# Designing an antibody Fv against the chaperone NapD

The target is NapD from Gammaproteobacteria: MSLPEAHISSLLVQVSPEHLSQTQELILEFKEAEIYGVSEVGKIVVVLETQTEGFISDIIGKISDMPGVLGATMVYHQIDSEPTESAESTNLPPYKKECVSEEQV

The starting Fv is: VH: EVQLVESGGGLVQPDGSLRLSCAVSGYTNFIYRVLNWIRQTPGKGLEWVASVQPFDDKYYNPSVKGRITISRDGSKNTFYLQMNSLRAEDTAVYYCAKEQKLRSSNPFDVWGQGTLVTVSS VL: DIQLTQSPSSLSASVGDRVTITCRASKSLRSFFGNGLNWYQQKPGRAPKLLIYAASNLQSGVPSRFSGSGSGTHFTLTISSLQPEDFATYYCQQNRYDPDTFGQGTKVEIK

This is the structural model for those sequences.
């Protein structure tokens, strides 16, 4: 049963650098997912829009099982009961599309 | 560079069975890939039939549920559509199609050429 | 299921005309990432070809005379100056809600 709400979440996915390109392709197979940031050292910021919280956990588990993925962690979650045209919420941390330069993350 | 080629269409009697194949080239990591079957008739137009999702989750249009099974064989880079208990309304051109994630959407960006299934009366 | 209703069902037009096709959805197609509405062109005997994704984004390789607009439940495909190769049937499709659904099509014919 589909709820009338939208779940917006951000994931930090850590992947070995040799799998970085492949992992981006595989993450994008999920219709719920967009990539908001990529680091050459293997960090990927993924934003999900799902109809339920259970789908978030399911997608995290599947991403964690991909080749070369070291971990996938939800770093932000917002429930929007009535999504608006500005649902790219100001509550999401700003993140550049370009590579993340920080290696200590 | 992803290419999709359907096969297995043909003439079949009512209540018969047919298995369609979608051979895929240009993919790696086949078990994670999404594929869709979409059919087209002059009367009903385009109708989504089934999809296989990452890690083999499967979804079906309610109009065909129970009669149609989608599957994949990663060793052969091939997706299948098993159709049973065929009816005249199943007569259509069947396409396989891939989704590509383009910012904001997953449209069907690559389609096969289609294979015709005719269910004779 | 989400119903998509296209208008008109068919039209006749001349080369150089501006053509507008609408697609109305029975439920809002908005999401966090945009609108889950896509447009396809289909010529006889061929598979559909993607033109516009997420309501307004032009697919790579598609001429700039094609444009899409709209949000929520009302969407428009516009061909600013019709060319001979544009005589085809056009479909909208939504992928916001399961199952994916298509409009009934709009046939664009030469006058």
């Amino acid at each position: 049963m589909s709820l009338p709400e939208a779940h917006i979440s951000s994931l930090l996915v850590q992947v070995s650098p040799e799998h970085l390109s492949q992992t981006q392709e595989l993450i994008l197979e999920f219709k719920e997912a967009e990539i908001y940031g990529v680091s050459e050292v293997g960090k990927i910021v993924v934003v999900l829009e799902t109809q339920t919280e259970g789908f978030i956990s399911d997608i995290i588990g599947k991403i964690s099982d991909m080749p070369g993925v070291l971990g996938a962690t939800m770093v932000y979650h917002q429930i929007d009961s009535e999504p608006t045209e500005s649902a790219e919420s100001t509550n999401l941390p700003p993140y550049k599309k370009e590579c993340v330069s920080e290696e200590q993350v | 560079e992803v290419q999709l080629v359907e096969s297995g269409g043909g003439l079949v009697q009512p209540d018969g069975s047919l298995r369609l194949s979608c051979a895929v080239s240009g993919y790696t990591n086949f078990i994670y890939r999404v594929l869709n079957w979409i059919r087209q008739t002059p009367g009903k137009g385009l109708e989504w039939v089934a999809s296989v999702q990452p890690f083999d989750d499967k979804y079906y249009n309610p109009s065909v549920k129970g009669r149609i099974t989608i599957s994949r064989d990663g060793s052969k880079n091939t997706f299948y559509l098993q159709m049973n208990s065929l009816r005249a309304e199943d007569t259509a051109v069947y396409y396989c199609a891939k989704e590509q994630k383009l910012r904001s959407s997953n449209p069907f960006d690559v389609w096969g050429q289609g294979t015709l299934v005719t269910v004779s009366s | 299921d989400i119903q998509l209703t296209q208008s008109p069902s068919s039209l006749s037009a001349s080369v150089g005309d501006r053509v507008t096709i609408t697609c109305r959805a029975s439920k809002s197609l908005r999401s966090f990432f945009g609108n889950g509405l896509n447009w396809y062109q289909q010529k006889p005997g061929r598979a559909p070809k993607l033109l516009i994704y997420a309501a307004s984004n032009l697919q790579s390789g598609v001429p700039s005379r094609f444009s899409g607009s709209g949000s929520g439940t009302h969407f428009t495909l516009t061909i600013s100056s019709l060319q001979p190769e544009d005589f085809a049937t056009y479909y909208c499709q939504q992928n916001r809600y399961d199952p994916d659904t298509f409009g009934q099509g709009t046939k664009v014919e030469i006058k």

The site includes an acidic helix bearing Glu25, Leu26 and Glu29, the Phe30–Lys31 loop, strands carrying Glu34 and Glu49, and a second helix with Lys62. Antibody residues are prefixed H: (heavy) or L: (light) and numbered sequentially along each chain; unprefixed residues are NapD's.

All structures and outcomes here are computed, and none has experimental backing. Each round modifies the parent, the best design so far.

## Round 1: H:Arg33→Met, L:Phe33→His

Problem: What do these CDR-H1 and CDR-L1 substitutions do?

Solution: The calculation strongly disfavors them. In the parent, H:Arg33 forms salt bridges with Glu25 and Glu29, while L:Phe33 lies against strand residues including Tyr36 and Val47. The variant cannot be placed reliably, so losing these contacts is only a plausible cause.

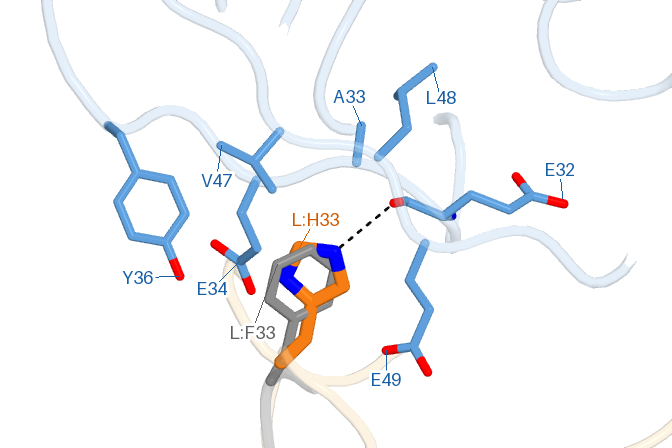
L:Phe33→His near Tyr36 and Val47, with the old side chain gray, the new one orange and target residues blue. Throughout, dashed lines are the polar contacts of just the one model drawn; the discussion ignores those that don't recur across predictions.

## Round 2: H:Arg33→Ile, L:Phe33→Arg

Problem: What about isoleucine and arginine at the same positions?

Solution: A large loss is predicted, again without a trustworthy pose. Both rounds remove a positive charge facing glutamates and a ring covering the strands; either could be responsible.

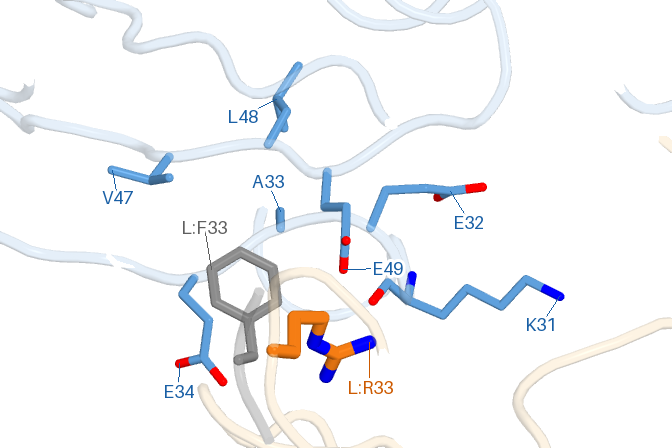
L:Phe33→Arg, overlaid on the parent's pose, near Glu34, Val47 and Glu49.

## Round 3: H:Lys101→Phe, H:Arg103→Trp

Problem: How do aromatics fare in place of two basic CDR-H3 residues?

Solution: They are predicted to be very harmful. The parent's H:Lys101 rests on Leu28, and H:Arg103 grazes Glu34 and Ile35. With no dependable model of the variant, these modest contacts leave the loss unexplained.

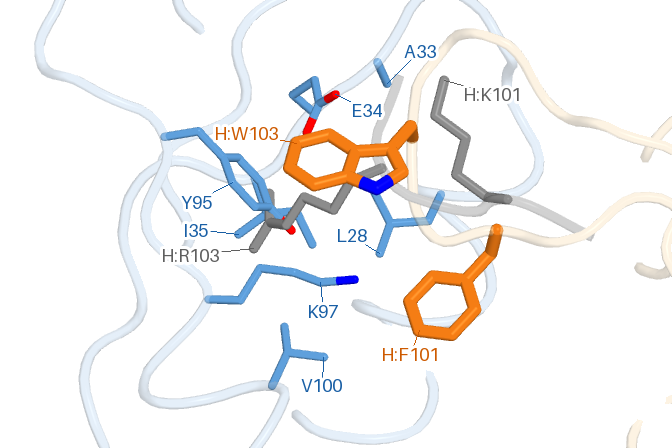
H:Lys101→Phe and H:Arg103→Trp near Leu28, Glu34 and Ile35.

## Round 4: H:Ser104→Gly, L:Arg96→Tyr

Problem: What follows from glycine in CDR-H3 and tyrosine in CDR-L3?

Solution: A large predicted gain makes this the new parent. L:Tyr96 packs against and hydrogen-bonds to Glu49, which arginine only brushes. H:Gly104 keeps the backbone hydrogen bond to Glu34.

The pose shifts: L:Phe33 leaves Ala33, H:Lys101 bonds to the Phe30 backbone, and H:Arg103 reaches Pro93 and Tyr95. Glycine's flexibility may let the loop settle, but neither substitution is tested alone.

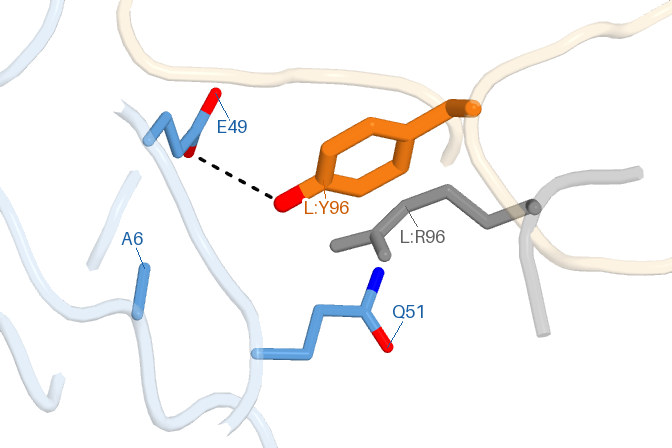
L:Arg96→Tyr near Glu49 and Gln51.

## Round 5: H:Lys98→Arg, H:Gly104→Ser

Problem: What if serine returns to CDR-H3 alongside a conservative swap?

Solution: Affinity is expected to fall sharply. H:Arg98 makes no stable contact, whereas the lysine sits near the like-charged Lys97. Serine keeps the backbone bond to Glu34, but the pose moves and H:Arg103 loses its bonds to Glu34, Ile35 and Pro93. This fits a role for glycine in shaping the loop, without proving it.

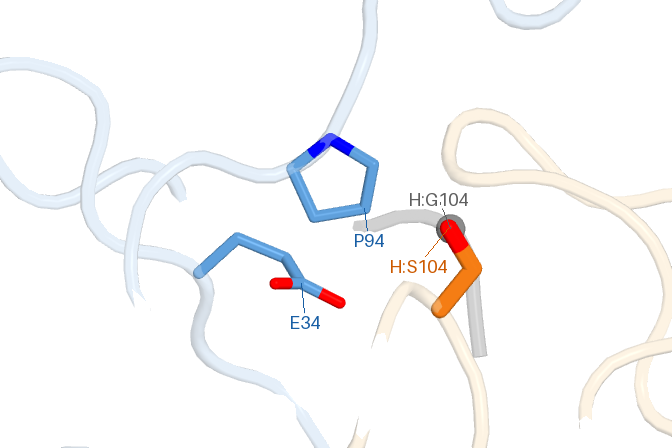
H:Gly104→Ser near Glu34 and Pro94.

## Round 6: H:Arg103→Thr, L:Ser31→Asp

Problem: How does a more negative net charge across CDR-H3 and CDR-L1 fare?

Solution: It is strongly disfavored by the calculation. The parent's H:Arg103 pairs with Glu34, bonds to the Ile35 and Pro93 backbones, and lies against Leu92 and Tyr95. Threonine scarcely reaches Glu34. Meanwhile, L:Asp31 replaces a hydrogen bond to Glu49 with likely repulsion, and the pose shifts.

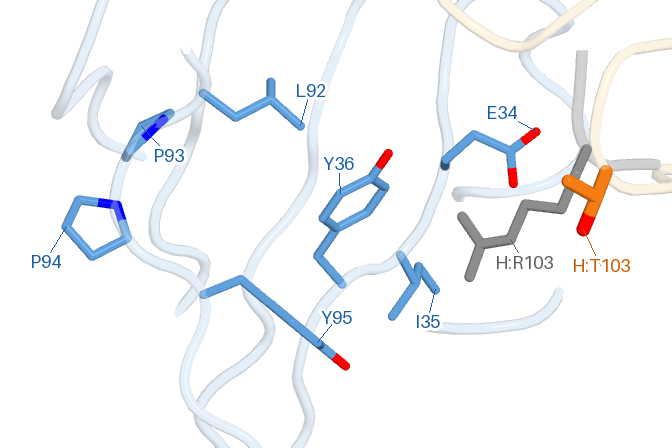
H:Arg103→Thr near Glu34, Ile35, Pro93 and Tyr95.

## Round 7: H:Pro54→Arg, H:Arg103→Asn

Problem: What happens when CDR-H2 gains an arginine and CDR-H3 gives one up?

Solution: The predicted loss is large, and no reliable pose emerges. Asparagine is probably too short for the H:Arg103 network, and replacing H:Pro54 may disturb its packing against Glu29 and Phe30.

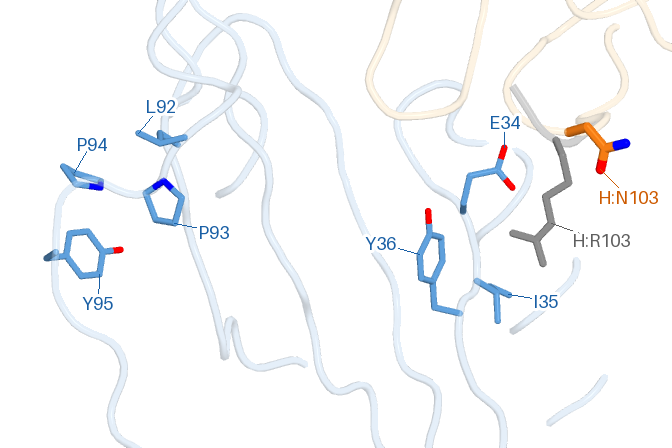
H:Arg103→Asn near Glu34, Pro93 and Tyr95.

## Round 8: H:Arg103→Lys, L:Phe33→Leu

Problem: What if the substitutions preserve charge and hydrophobicity?

Solution: They are expected to reduce affinity. Lysine only grazes Glu34, suggesting that arginine's branched, hydrogen-bonding tip matters beyond its charge. L:Leu33 keeps much of the strand packing and adds a backbone bond to Glu49, but misses Val47.

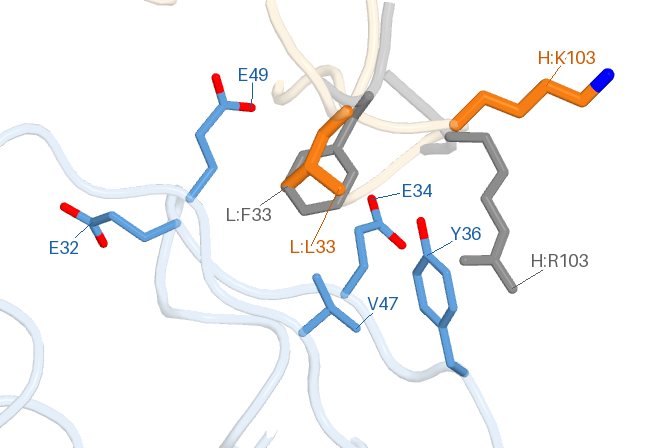
L:Phe33→Leu and H:Arg103→Lys near Glu34, Tyr36 and Val47, with the parent overlaid on the new pose.

## Round 9: H:Asn29→Ser, L:Asp98→Ser

Problem: How do serines fare in CDR-H1 and CDR-L3?

Solution: The calculation disfavors the pair. H:Ser29 hydrogen-bonds to Gln22 and still touches Leu26, but L:Ser98 gives up the salt bridge to Lys31. CDR-H3 also loses contacts with Lys31, Pro93 and Tyr95, so the cost may be partly indirect.

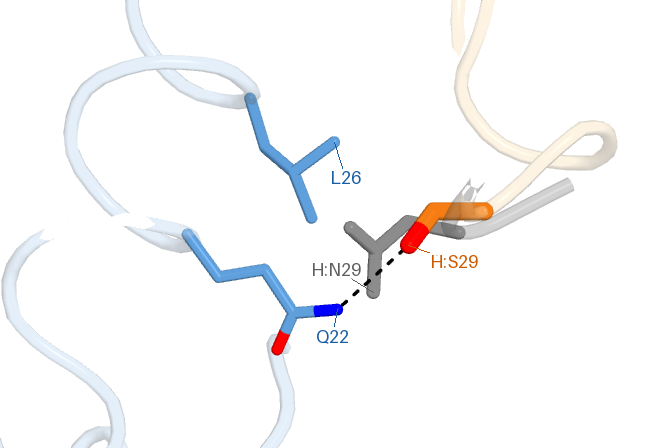
H:Asn29→Ser near Gln22 and Leu26.

## Round 10: H:Asn29→Tyr, L:Gly36→Tyr

Problem: How do tyrosines fare in CDR-H1 and CDR-L1?

Solution: They are predicted to be helpful and are carried forward. H:Tyr29 retains packing against Gln22 and Leu26 while adding a hydrogen bond to Gln22. L:Tyr36 brushes Lys31, where glycine has no lasting contact. Either ring may help by covering more surface.

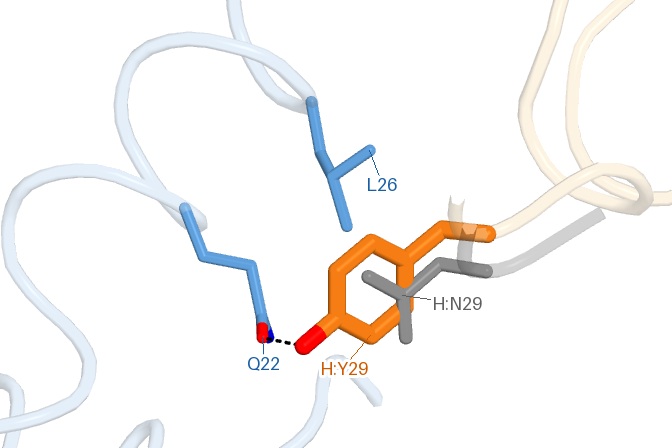
H:Asn29→Tyr near Gln22 and Leu26.

## Round 11: H:Glu99→Ser, H:Asn106→Phe

Problem: What if CDR-H3 sheds an acid and gains a ring?

Solution: The calculation favors this variant, which becomes the parent. H:Phe106 spreads across Glu29, Phe30 and Lys31, whereas asparagine meets only Lys31. H:Glu99 has no steady contact and serine just grazes Glu29, though removing negative charge may suit this acidic patch. H:Lys101 also gains a salt bridge to Glu34.

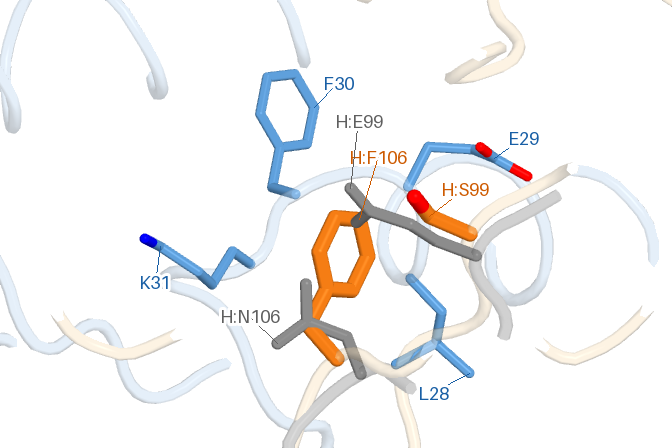
H:Asn106→Phe and H:Glu99→Ser near Glu29, Phe30 and Lys31.

## Round 12: H:Asp57→Glu, L:Asp98→Ser

Problem: What comes of lengthening a CDR-H2 acid and removing one from CDR-L3?

Solution: The pair is predicted to be harmless but offers no gain, so the parent stays. H:Glu57 keeps the Lys62 salt bridge and adds packing there, still close to Asp58. The lost L:Asp98 bridge to Lys31 appears dispensable or compensated.

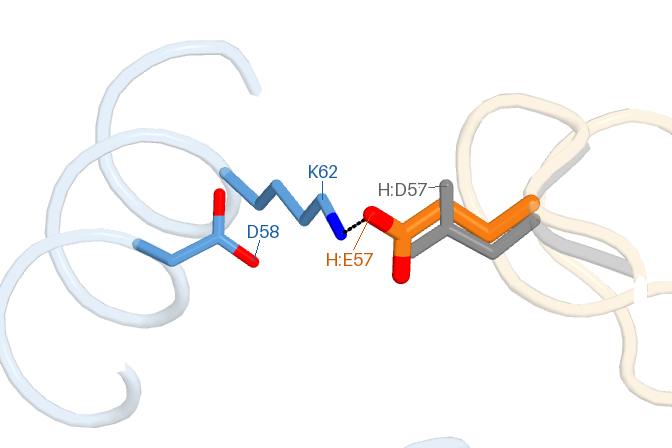
H:Asp57→Glu near Asp58 and Lys62.

## Round 13: H:Arg33→Thr, H:Pro54→Phe

Problem: How about a smaller CDR-H1 residue and a larger CDR-H2 one?

Solution: The result is a predicted loss. H:Phe54 extends packing from Phe30 to Lys62 and Met66, but threonine forfeits the salt bridges to Glu25 and Glu29. Those bridges plausibly outweigh the added packing.

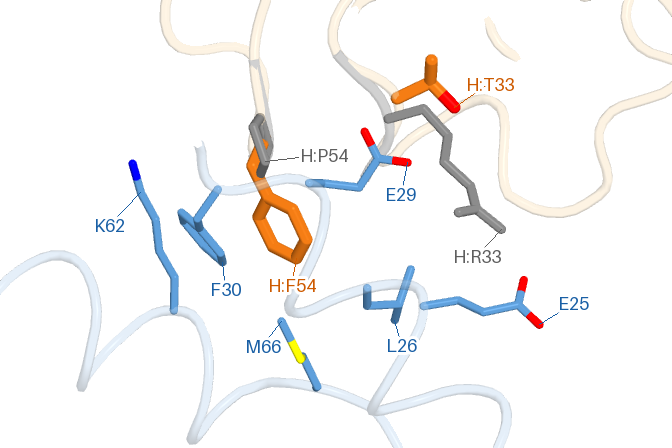
H:Pro54→Phe and H:Arg33→Thr near Glu25, Glu29, Phe30 and Met66.

## Round 14: H:Tyr27→Phe, H:Phe55→Tyr

Problem: What does moving a hydroxyl from CDR-H1 to CDR-H2 do?

Solution: Predicted affinity is essentially unchanged, and the parent stays. H:Tyr55 keeps the packing against Lys62 and Asp65 and bonds to the Lys62 backbone, while H:Phe27 loses a faint Glu29 contact. The new bond may merely repay the cost of displacing water.

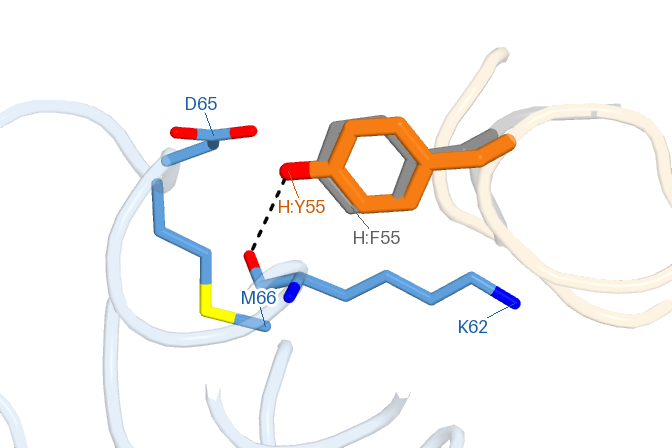
H:Phe55→Tyr near Lys62 and Asp65.

## Round 15: H:Asp57→Lys, L:Gly34→Asp

Problem: What follows from reversing a CDR-H2 charge and adding an acid to CDR-L1?

Solution: This is predicted to be harmful. H:Lys57 trades the Lys62 salt bridge for likely repulsion, L:Asp34 loses glycine's slight contact with Ser86, and the pose moves. Complementing Lys62 may matter more than avoiding Asp58.

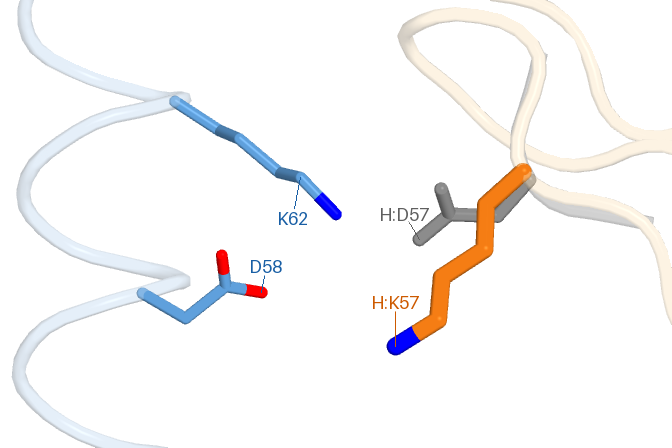
H:Asp57→Lys near Asp58 and Lys62.

## Round 16: H:Arg103→Phe, H:Gly104→Tyr

Problem: How do adjacent aromatics fare in CDR-H3?

Solution: They are expected to reduce affinity greatly. In a shifted pose, H:Phe103 rests on Glu32 in place of arginine's whole network, and H:Tyr104 loses the backbone bond to Glu34. Bulk seems a poor replacement for these polar contacts.

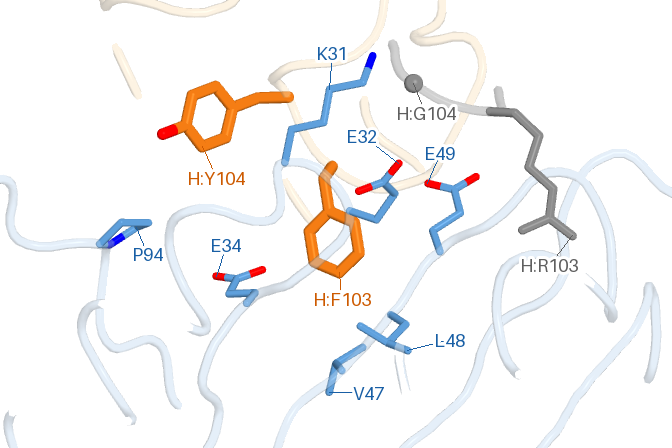
H:Arg103→Phe and H:Gly104→Tyr near Glu32 and Glu34, with the parent overlaid on the new pose.

## What NapD wants from a binder

The best design comes from round 11 and is strongly favored over the start by the calculation. It carries H:Asn29→Tyr, H:Glu99→Ser, H:Ser104→Gly, H:Asn106→Phe, L:Gly36→Tyr and L:Arg96→Tyr.

Its sequence is: VH: EVQLVESGGGLVQPDGSLRLSCAVSGYTYFIYRVLNWIRQTPGKGLEWVASVQPFDDKYYNPSVKGRITISRDGSKNTFYLQMNSLRAEDTAVYYCAKSQKLRGSFPFDVWGQGTLVTVSS VL: DIQLTQSPSSLSASVGDRVTITCRASKSLRSFFGNYLNWYQQKPGRAPKLLIYAASNLQSGVPSRFSGSGSGTHFTLTISSLQPEDFATYYCQQNYYDPDTFGQGTKVEIK

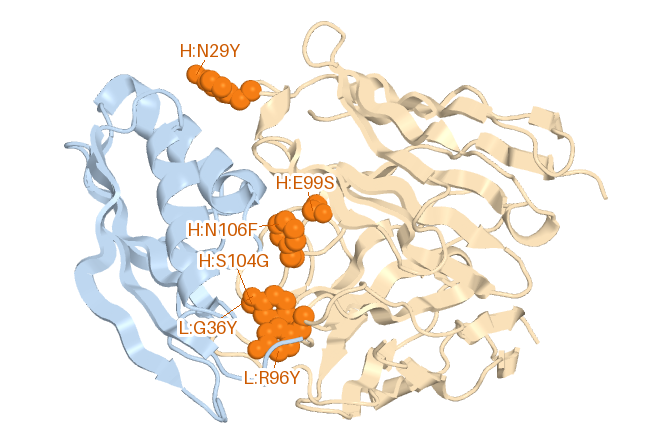
The final complex, with NapD pale blue, the Fv pale orange and side chains that differ from the start as orange spheres.

Because the substitutions come in pairs, individual preferences are inferences. The predictions favor H:Arg33 facing Glu25 and Glu29, and H:Arg103 linking Glu34 to the Pro93–Tyr95 stretch, flanked by basic H:Lys101 and small H:Gly104. They also favor aromatics at particular spots: H:Tyr29 on Gln22 and Leu26, H:Phe106 on Glu29 through Lys31, L:Phe33 on the strands, and L:Tyr96 at Glu49.

Near Lys62, the calculation tolerates either acid at H:57 and either phenylalanine or tyrosine at H:55. It disfavors designs that replace H:Arg33, H:Arg103 or L:Phe33, enlarge H:Gly104, or put a like charge beside Glu49 or Lys62.